# Side-chain swaps in a nanobody modelled against HypA

The target was the hydrogenase maturation factor HypA from the Terrabacteria group, a protein that helps deliver nickel to hydrogenases. The site combined a strand near its C-terminus, neighbouring helices and exposed loops. All structures and binding effects described here came from computation, and none was measured.

Target sequence: MHELSVASDLLELVQAELKGQEVQVESIHLKLGVLAGVVKEALEFSFEVVTQRTELAGAKLLIEDVPLGIYCLNCKAEKVLEGVQSLRCPECGQLSGDIRQGKELELVTLAVRDLERQEVYG

Starting nanobody (VHH, 122 residues): QVQLQESGGGLVQAGGSLRLSCAVSGSTVIFILKDWYRQAPGKQRELVASLIGGIPTDYADSVKGRFTITRDNAKNTVYLQMNSLKPEDTAVYYCHALELRLLRFRSEDSYWGQGTQVTVSS

The two are predicted to dock like this:
């Protein structure tokens, strides 16, 4: 399953990022480009499944959708598109293969909470 | 090692047809975009047809109605059916694909074939 595989890879990435730290992950901010072909709700469910027996159980997956964007050479500007059915500039109609956004599958940030505080002697 | 190999080019009379093939080898990687480009001598490379996520498909105005992009997932192959060919279609045709990866900072992972020559005589 595509979303299950993505969720597993995300779990591994977060675990690597937090290597050895004694924190509880409260939320995970992920950018999800429209071209990634990932269904948001399915990814959220898959992530809950893969994390339920790990230190990440209960962490919220916060998904930021990123629309398709191209660079239009004729307009000399980036253009955000309203879907994925066309690579045409919405202003001038020029076809562009220069994709500037919408292909993301990216871990952006983690919000964490300390599990236990210890006094540090200076 | 992902490799894209074009085939099916050649010399054809105006009004004729050719079918280009782009075979993908050496990888189990999921591609989110598969395209055909062409480049005539002394001109910039131009996008001819695009297949996004297995869904139809945008075409350059100069080829609309004459060219059709399709795929055969079982053979991991993308085709460009070119009908009613004109001398101005003479160019090297390139296959291009864009790979999905889960990364903290997305780098573009695109692959190009070596190209196949199409020559249309009057």
């Amino acid at each position: 399953m595509h979303e299950l595989s993505v969720a597993s890879d995300l779990l591994e990435l977060v675990q690597a990022e937090l290597k050895g730290q004694e924190v509880q992950v409260e939320s995970i901010h992920l950018k999800l480009g429209v071209l990634a072909g990932v269904v948001k709700e399915a990814l959220e469910f898959s992530f809950e499944v893969v994390t339920q027996r790990t230190e990440l159980a209960g962490a919220k997956l916060l998904i930021e959708d990123v629309p398709l964007g191209i660079y239009c050479l004729n307009c000399k500007a980036e253009k955000v598109l309203e879907g994925v059915q066309s690579l045409r500039c919405p202003e001038c109609g020029q076809l562009s293969g220069d994709i500037r956004q919408g292909k993301e599958l990216e871990l952006v940030t983690l919000a964490v909470r300390d599990l236990e505080r210890q006094e540090v002697y200076g | 090692q992902v490799q894209l190999q074009e085939s099916g080019g050649g010399l054809v009379q105006a009004g004729g047809s050719l079918r280009l093939s782009c075979a993908v080898s050496g990888s189990t990687v999921i591609f989110i975009l598969k395209d055909w480009y062409r480049q005539a001598p002394g001109k910039q490379r131009e996008l001819v047809a695009s297949l996004i996520g297995g869904i139809p498909t945008d075409y350059a105005d100069s080829v609309k109605g004459r060219f059709t992009i399709t795929r055969d997932n079982a053979k991991n192959t993308v085709y460009l059916q070119m009908n009613s060919l004109k001398p101005e279609d003479t160019a090297v045709y390139y296959c291009h694909a864009l790979e999905l990866r889960l990364l903290r900072f997305r780098s573009e992972d695109s692959y190009w074939g070596q190209g196949t020559q199409v020559t249309v005589s009057s």

Residues were numbered sequentially along each chain, without an antibody numbering scheme. In the starting model, the binder's CDR3 lay against target D9, L10 and the stretch from K103 to E106, while CDR1 reached target L35. CDR2 and nearby framework residues met the target loop running from V84 to R88, along with L95. Each design was made from, and compared with, the best one so far, called the template. All swaps were in the binder.

## CDR3 and the edge of CDR2

The first design carried E108A, which replaced a CDR3 glutamate that formed a salt bridge with target K103. Computed binding was essentially unchanged, and the template stayed as it was. The alanine only grazed K103. The salt bridge apparently contributed little, as is common when water competes for both charges.

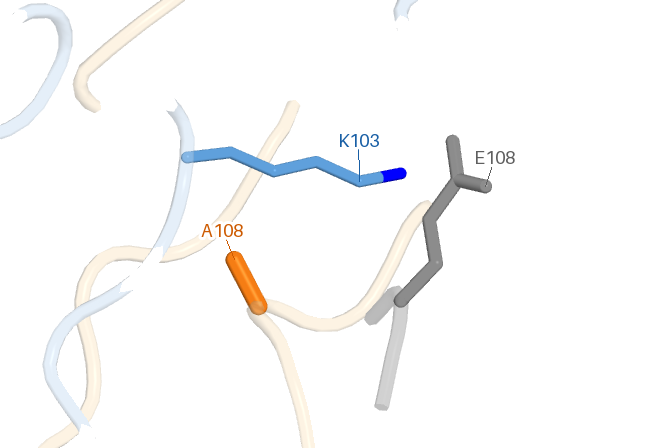
E108A beside target K103, with the old side chain in gray, the new one in orange and target residues in blue. Throughout, dashed lines are the polar contacts of just the one model drawn; the text follows the consensus of the predictions, so the two can differ.

The next design combined D58Y+R104E. Binder D58, in CDR2, hydrogen-bonded to target S86 and the backbone of L87, formed a salt bridge with R88 and touched L95. Binder R104, in CDR3, had only faint contact with target E17 and E106 to V108. Computed binding went down, and the pair was dropped. The variant could not be placed reliably on the target. Losing the aspartate's polar network was a plausible cause, but this design could not separate the two swaps.

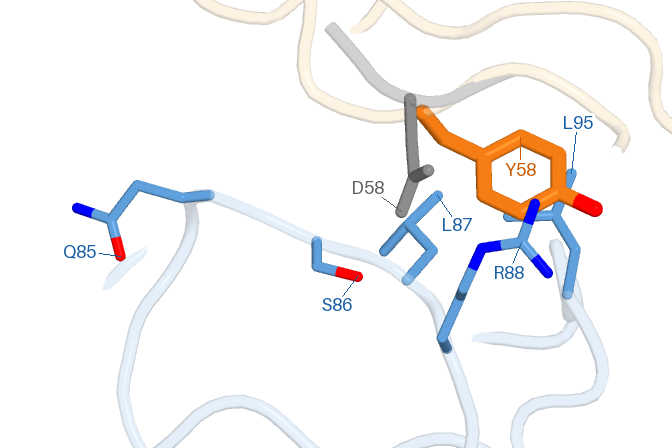
D58Y with target Q85, S86, L87, R88 and L95.

F105L changed a CDR3 phenylalanine that had no consistent contact with the target. The swap was expected to hurt and was not kept. No dependable pose emerged, and the contacts offered no explanation, although the ring may have helped shape the binder's own loop.

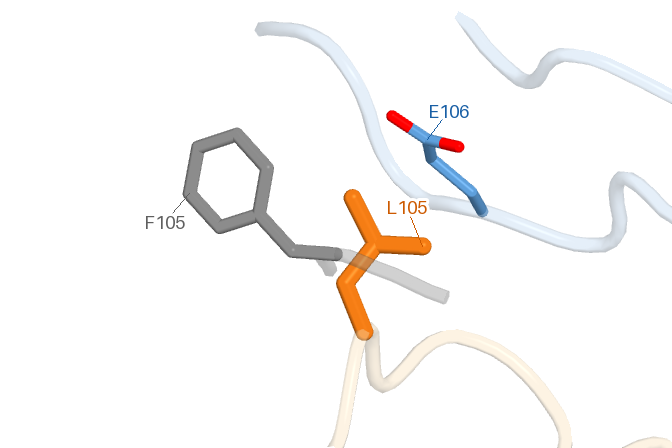
F105L near target E106.

E108F put an aromatic ring in place of the glutamate paired with target K103. This lowered computed binding, leaving the template unchanged, and the position of the binder became uncertain. Since alanine had been tolerated, the added hydrophobic bulk was a likelier cause than the missing charge.

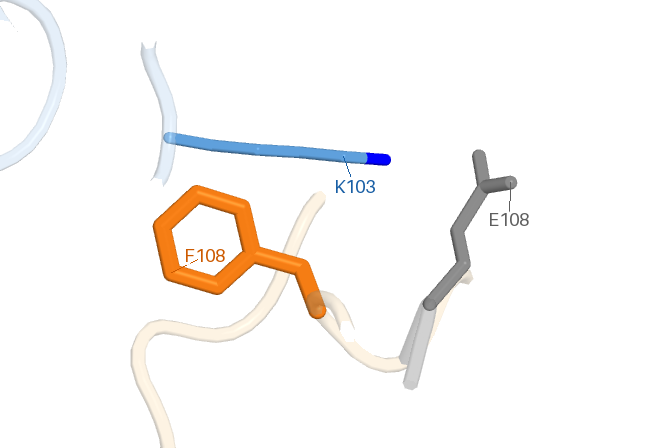
E108F near target K103.

E108L exchanged the same salt-bridging glutamate for a branched aliphatic residue. Computed binding fell, and the design was set aside. It too lacked a reliable pose. Taken together, the variants suggested that position 108 accepted a small or flexible polar side chain more readily than a large hydrophobic one.

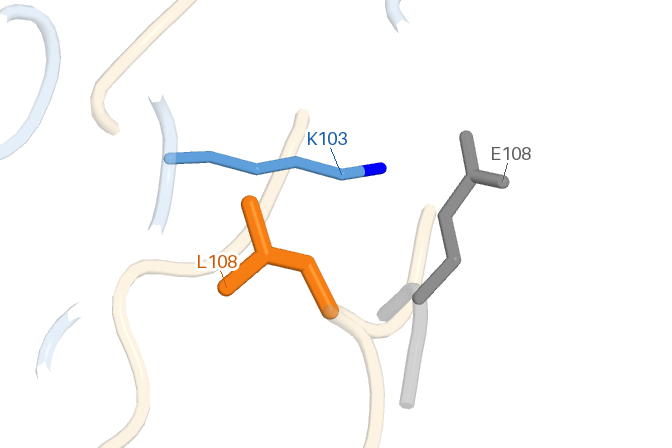
E108L near target K103.

## CDR2 against the target's loops

P56F replaced a CDR2 proline that just brushed target Q85. Computed binding went up, and this design became the template. The phenylalanine rested against target V84 and Q85, and binder I52 gained contact with target S86. The ring probably covered nonpolar surface that the compact proline could not reach.

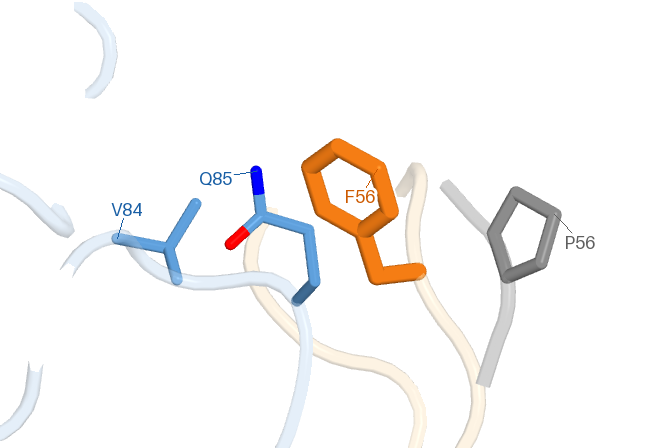
P56F with target V84 and Q85.

G53L+E108A followed. In the new template, neither G53 in CDR2 nor E108 in CDR3 made a steady contact with the target. The pair was expected to help, and both swaps were carried forward. Binder L53 lay against target L35, G37 and V84, bridging two parts of the site, while A108 touched target K103. Filling the space beside the glycine was the more appealing explanation, since E108A had been neutral earlier. However, that test used a different template, and G53L was never tried alone.

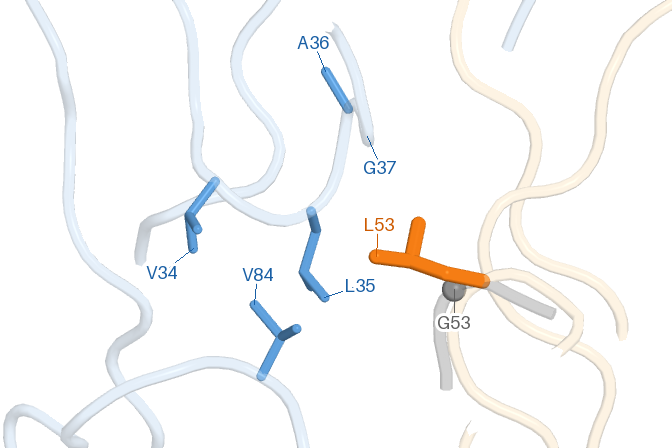
G53L with target V34, L35, A36, G37 and V84.

## Around target L35 and A36

L100F+A108Y enlarged two CDR3 residues. Binder L100 had been in contact with target A36 and L105, and A108 with target K103. Computed binding dropped sharply, so neither swap was retained. F100 kept the leucine's partners and added target V38, while Y108 both touched and hydrogen-bonded to K103. These added contacts did not explain the loss. Crowding was possible, and would fit the earlier results for large hydrophobic residues at 108, but the effect could not be assigned to either ring.

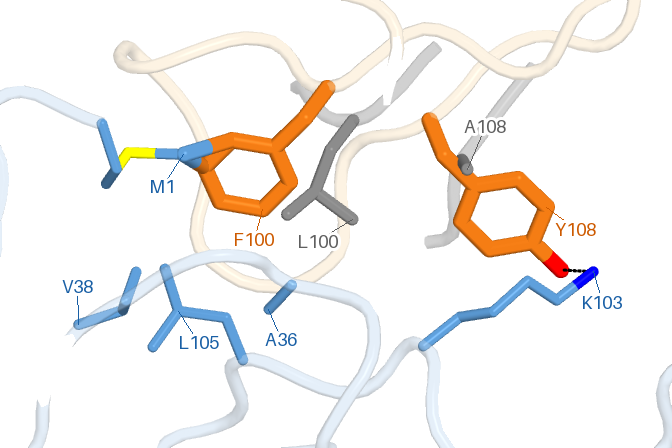
L100F+A108Y with target M1, A36, V38, K103 and L105.

I32N introduced a polar amide into CDR1, where the isoleucine had leaned on target L35. A large rise in computed binding made this the next template. The asparagine hydrogen-bonded to the backbone of L35, and binder L100 gained contact with that leucine while losing contact with target L105. The amide probably satisfied a backbone polar group that isoleucine could not, and the repacking of L100 may have contributed. Even a hydrophobic target residue could thus offer a polar partner through its main chain.

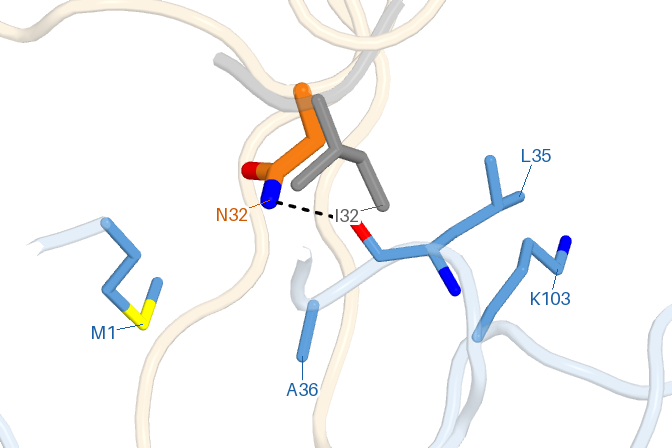
I32N with target M1, L35, A36 and K103.

## The target's strand and the S86 to R88 loop

R104K shortened a basic side chain in CDR3. In the current template, binder R104 formed a salt bridge with target E17, lay against E17 and L107, and hydrogen-bonded to the backbone of L107 and V108. Computed binding held about level, and arginine was retained. Lysine preserved the interactions with E17 but not those with the strand, suggesting that the backbone hydrogen bonds were dispensable.

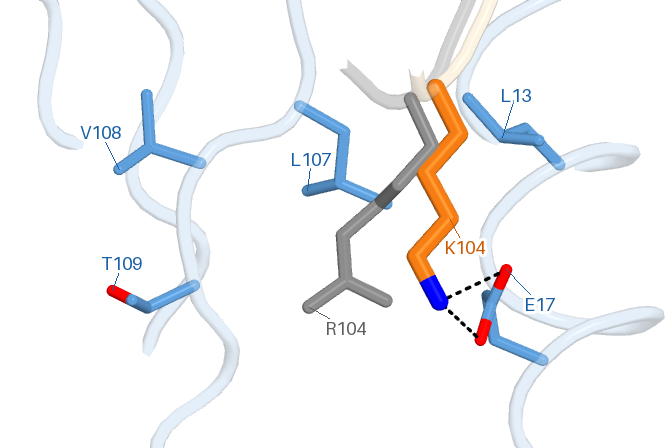
R104K with target L13, E17, L107, V108 and T109.

R104E reversed the charge of the same arginine, the partner of target E17, L107 and V108. The swap was expected to make little difference, and the template stood. The glutamate lost the arginine's interactions and sat close to the like charge of E17. This position was probably exposed enough for water to soften both attraction and repulsion. The result also pointed to D58Y as the harmful half of the earlier pair, although the templates differed.

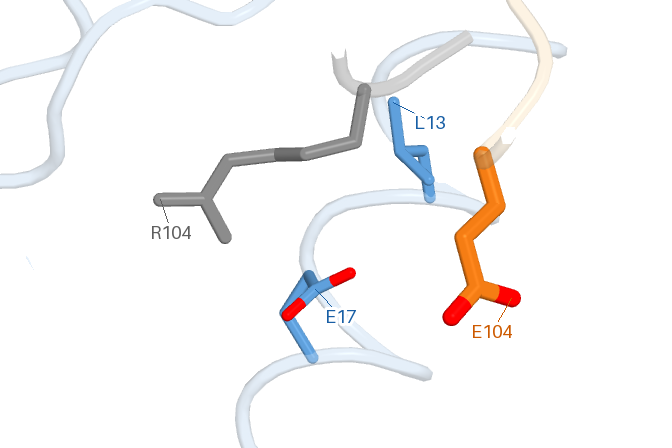
R104E with target L13 and E17.

D58I made a CDR2 position nonpolar. The aspartate still hydrogen-bonded to target S86 and the L87 backbone, paired with R88 and touched L95. Computed binding declined, and D58 stayed. Isoleucine made contact with target Q85, S86 and L87 but formed no hydrogen bonds or salt bridge, and binder I52 lost its contact with S86. Nonpolar packing apparently could not replace a carboxylate that served several polar partners at once.

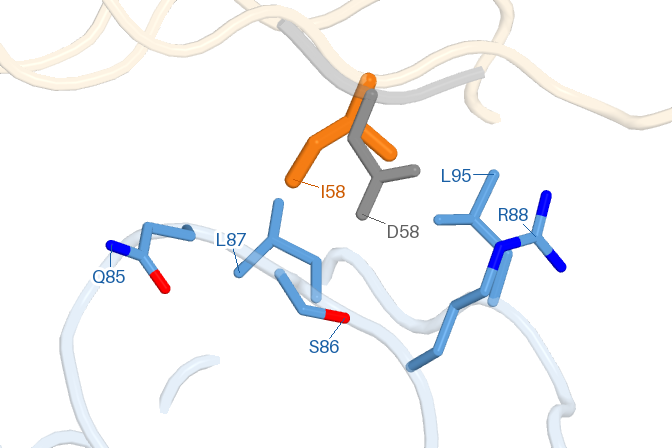
D58I with target Q85, S86, L87, R88 and L95.

L103G removed the side chain of a CDR3 residue whose main chain hydrogen-bonded to the backbone of target L105 and L107. With this swap computed binding went up, and the design took over as the template. Glycine kept the same strand-like pairing, while binder L102 lost contact with target E106 and binder S107 with target E104. The contacts alone did not account for the gain. Glycine may have relieved crowding or let the loop follow the target strand with less strain.

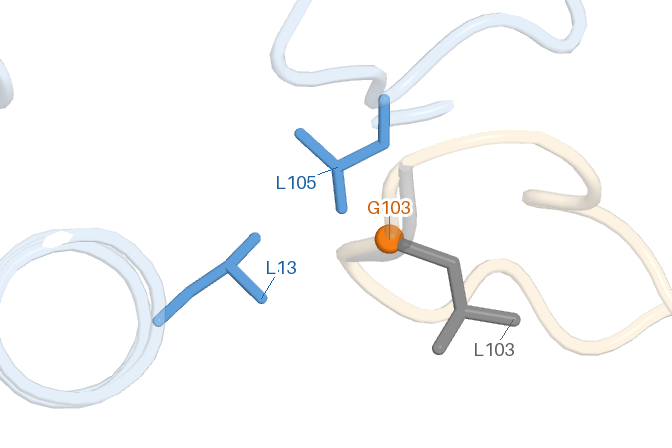
L103G with target L13 and L105.

## CDR1 and CDR2 beside target L35

L33I altered the branching of a CDR1 residue that made only glancing contact with target L87 and I99. Computed binding stayed about the same, so leucine remained. The isoleucine touched target L35 instead. Exchanging one modest hydrophobic contact for another seemed to bring no net benefit.

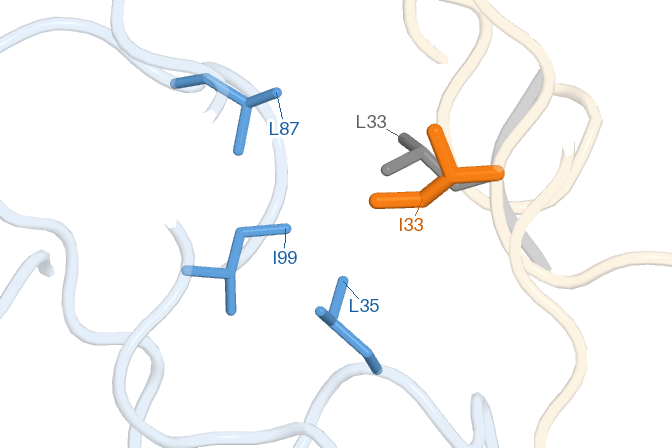
L33I with target L35, L87 and I99.

L53F enlarged the CDR2 leucine lying against target L35, G37 and V84. This was expected to hurt, and the swap was discarded. Phenylalanine touched the same residues, but binder D58 lost its hydrogen bond to the backbone of target L87. The ring may have nudged CDR2 out of position without reaching any new partner.

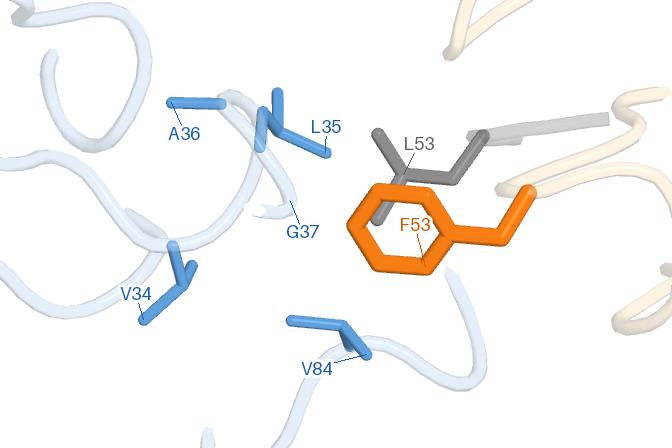
L53F with target V34, L35, A36, G37 and V84.

## The assembled interface

The best design overall carried I32N+G53L+P56F+L103G+E108A. Its computed binding was far above that of the starting nanobody, and its interface was predicted with confidence.

Final sequence: QVQLQESGGGLVQAGGSLRLSCAVSGSTVIFNLKDWYRQAPGKQRELVASLILGIFTDYADSVKGRFTITRDNAKNTVYLQMNSLKPEDTAVYYCHALELRLGRFRSADSYWGQGTQVTVSS

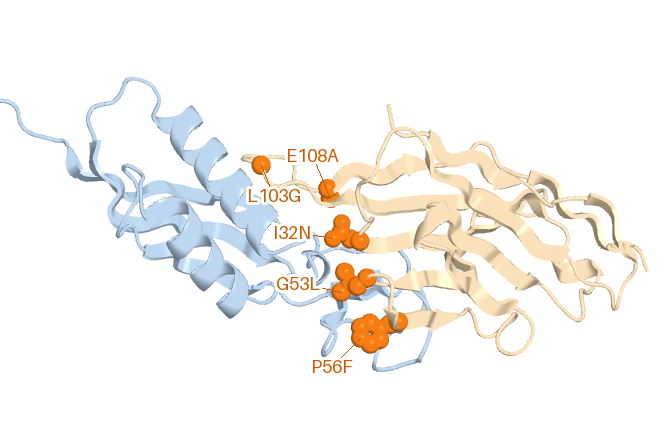
The whole final complex, with the target in pale blue, the binder in pale orange and side chains that differ from the start as orange spheres.

The predictions favored a binder that paired polar groups with the target's backbone and covered the hydrophobic patches nearby. In CDR1, that meant asparagine at 32, bonded to the main chain of target L35. In CDR2, they favored aspartate at 58 for target S86, L87 and R88, an aromatic ring at 56 over V84 and Q85, and a mid-sized aliphatic residue at 53 between L35 and V84. Binder I52, L47, Y59 and D61 added contacts on this side but were not varied.

In CDR3, the models favored glycine at 103, with its backbone paired to target L105 and L107. Beside it, binder L100 covered target L35 and A36, and the unvaried L102 reached target D9, L10, L13 and L105. Charge mattered little at binder 104, and alanine sufficed at 108. The predictions argued against large hydrophobic residues at 108, phenylalanine at 53, aromatic rings at 100 and 108 together, loss of the carboxylate at 58, and leucine in place of F105, even though that ring had shown no steady target contact.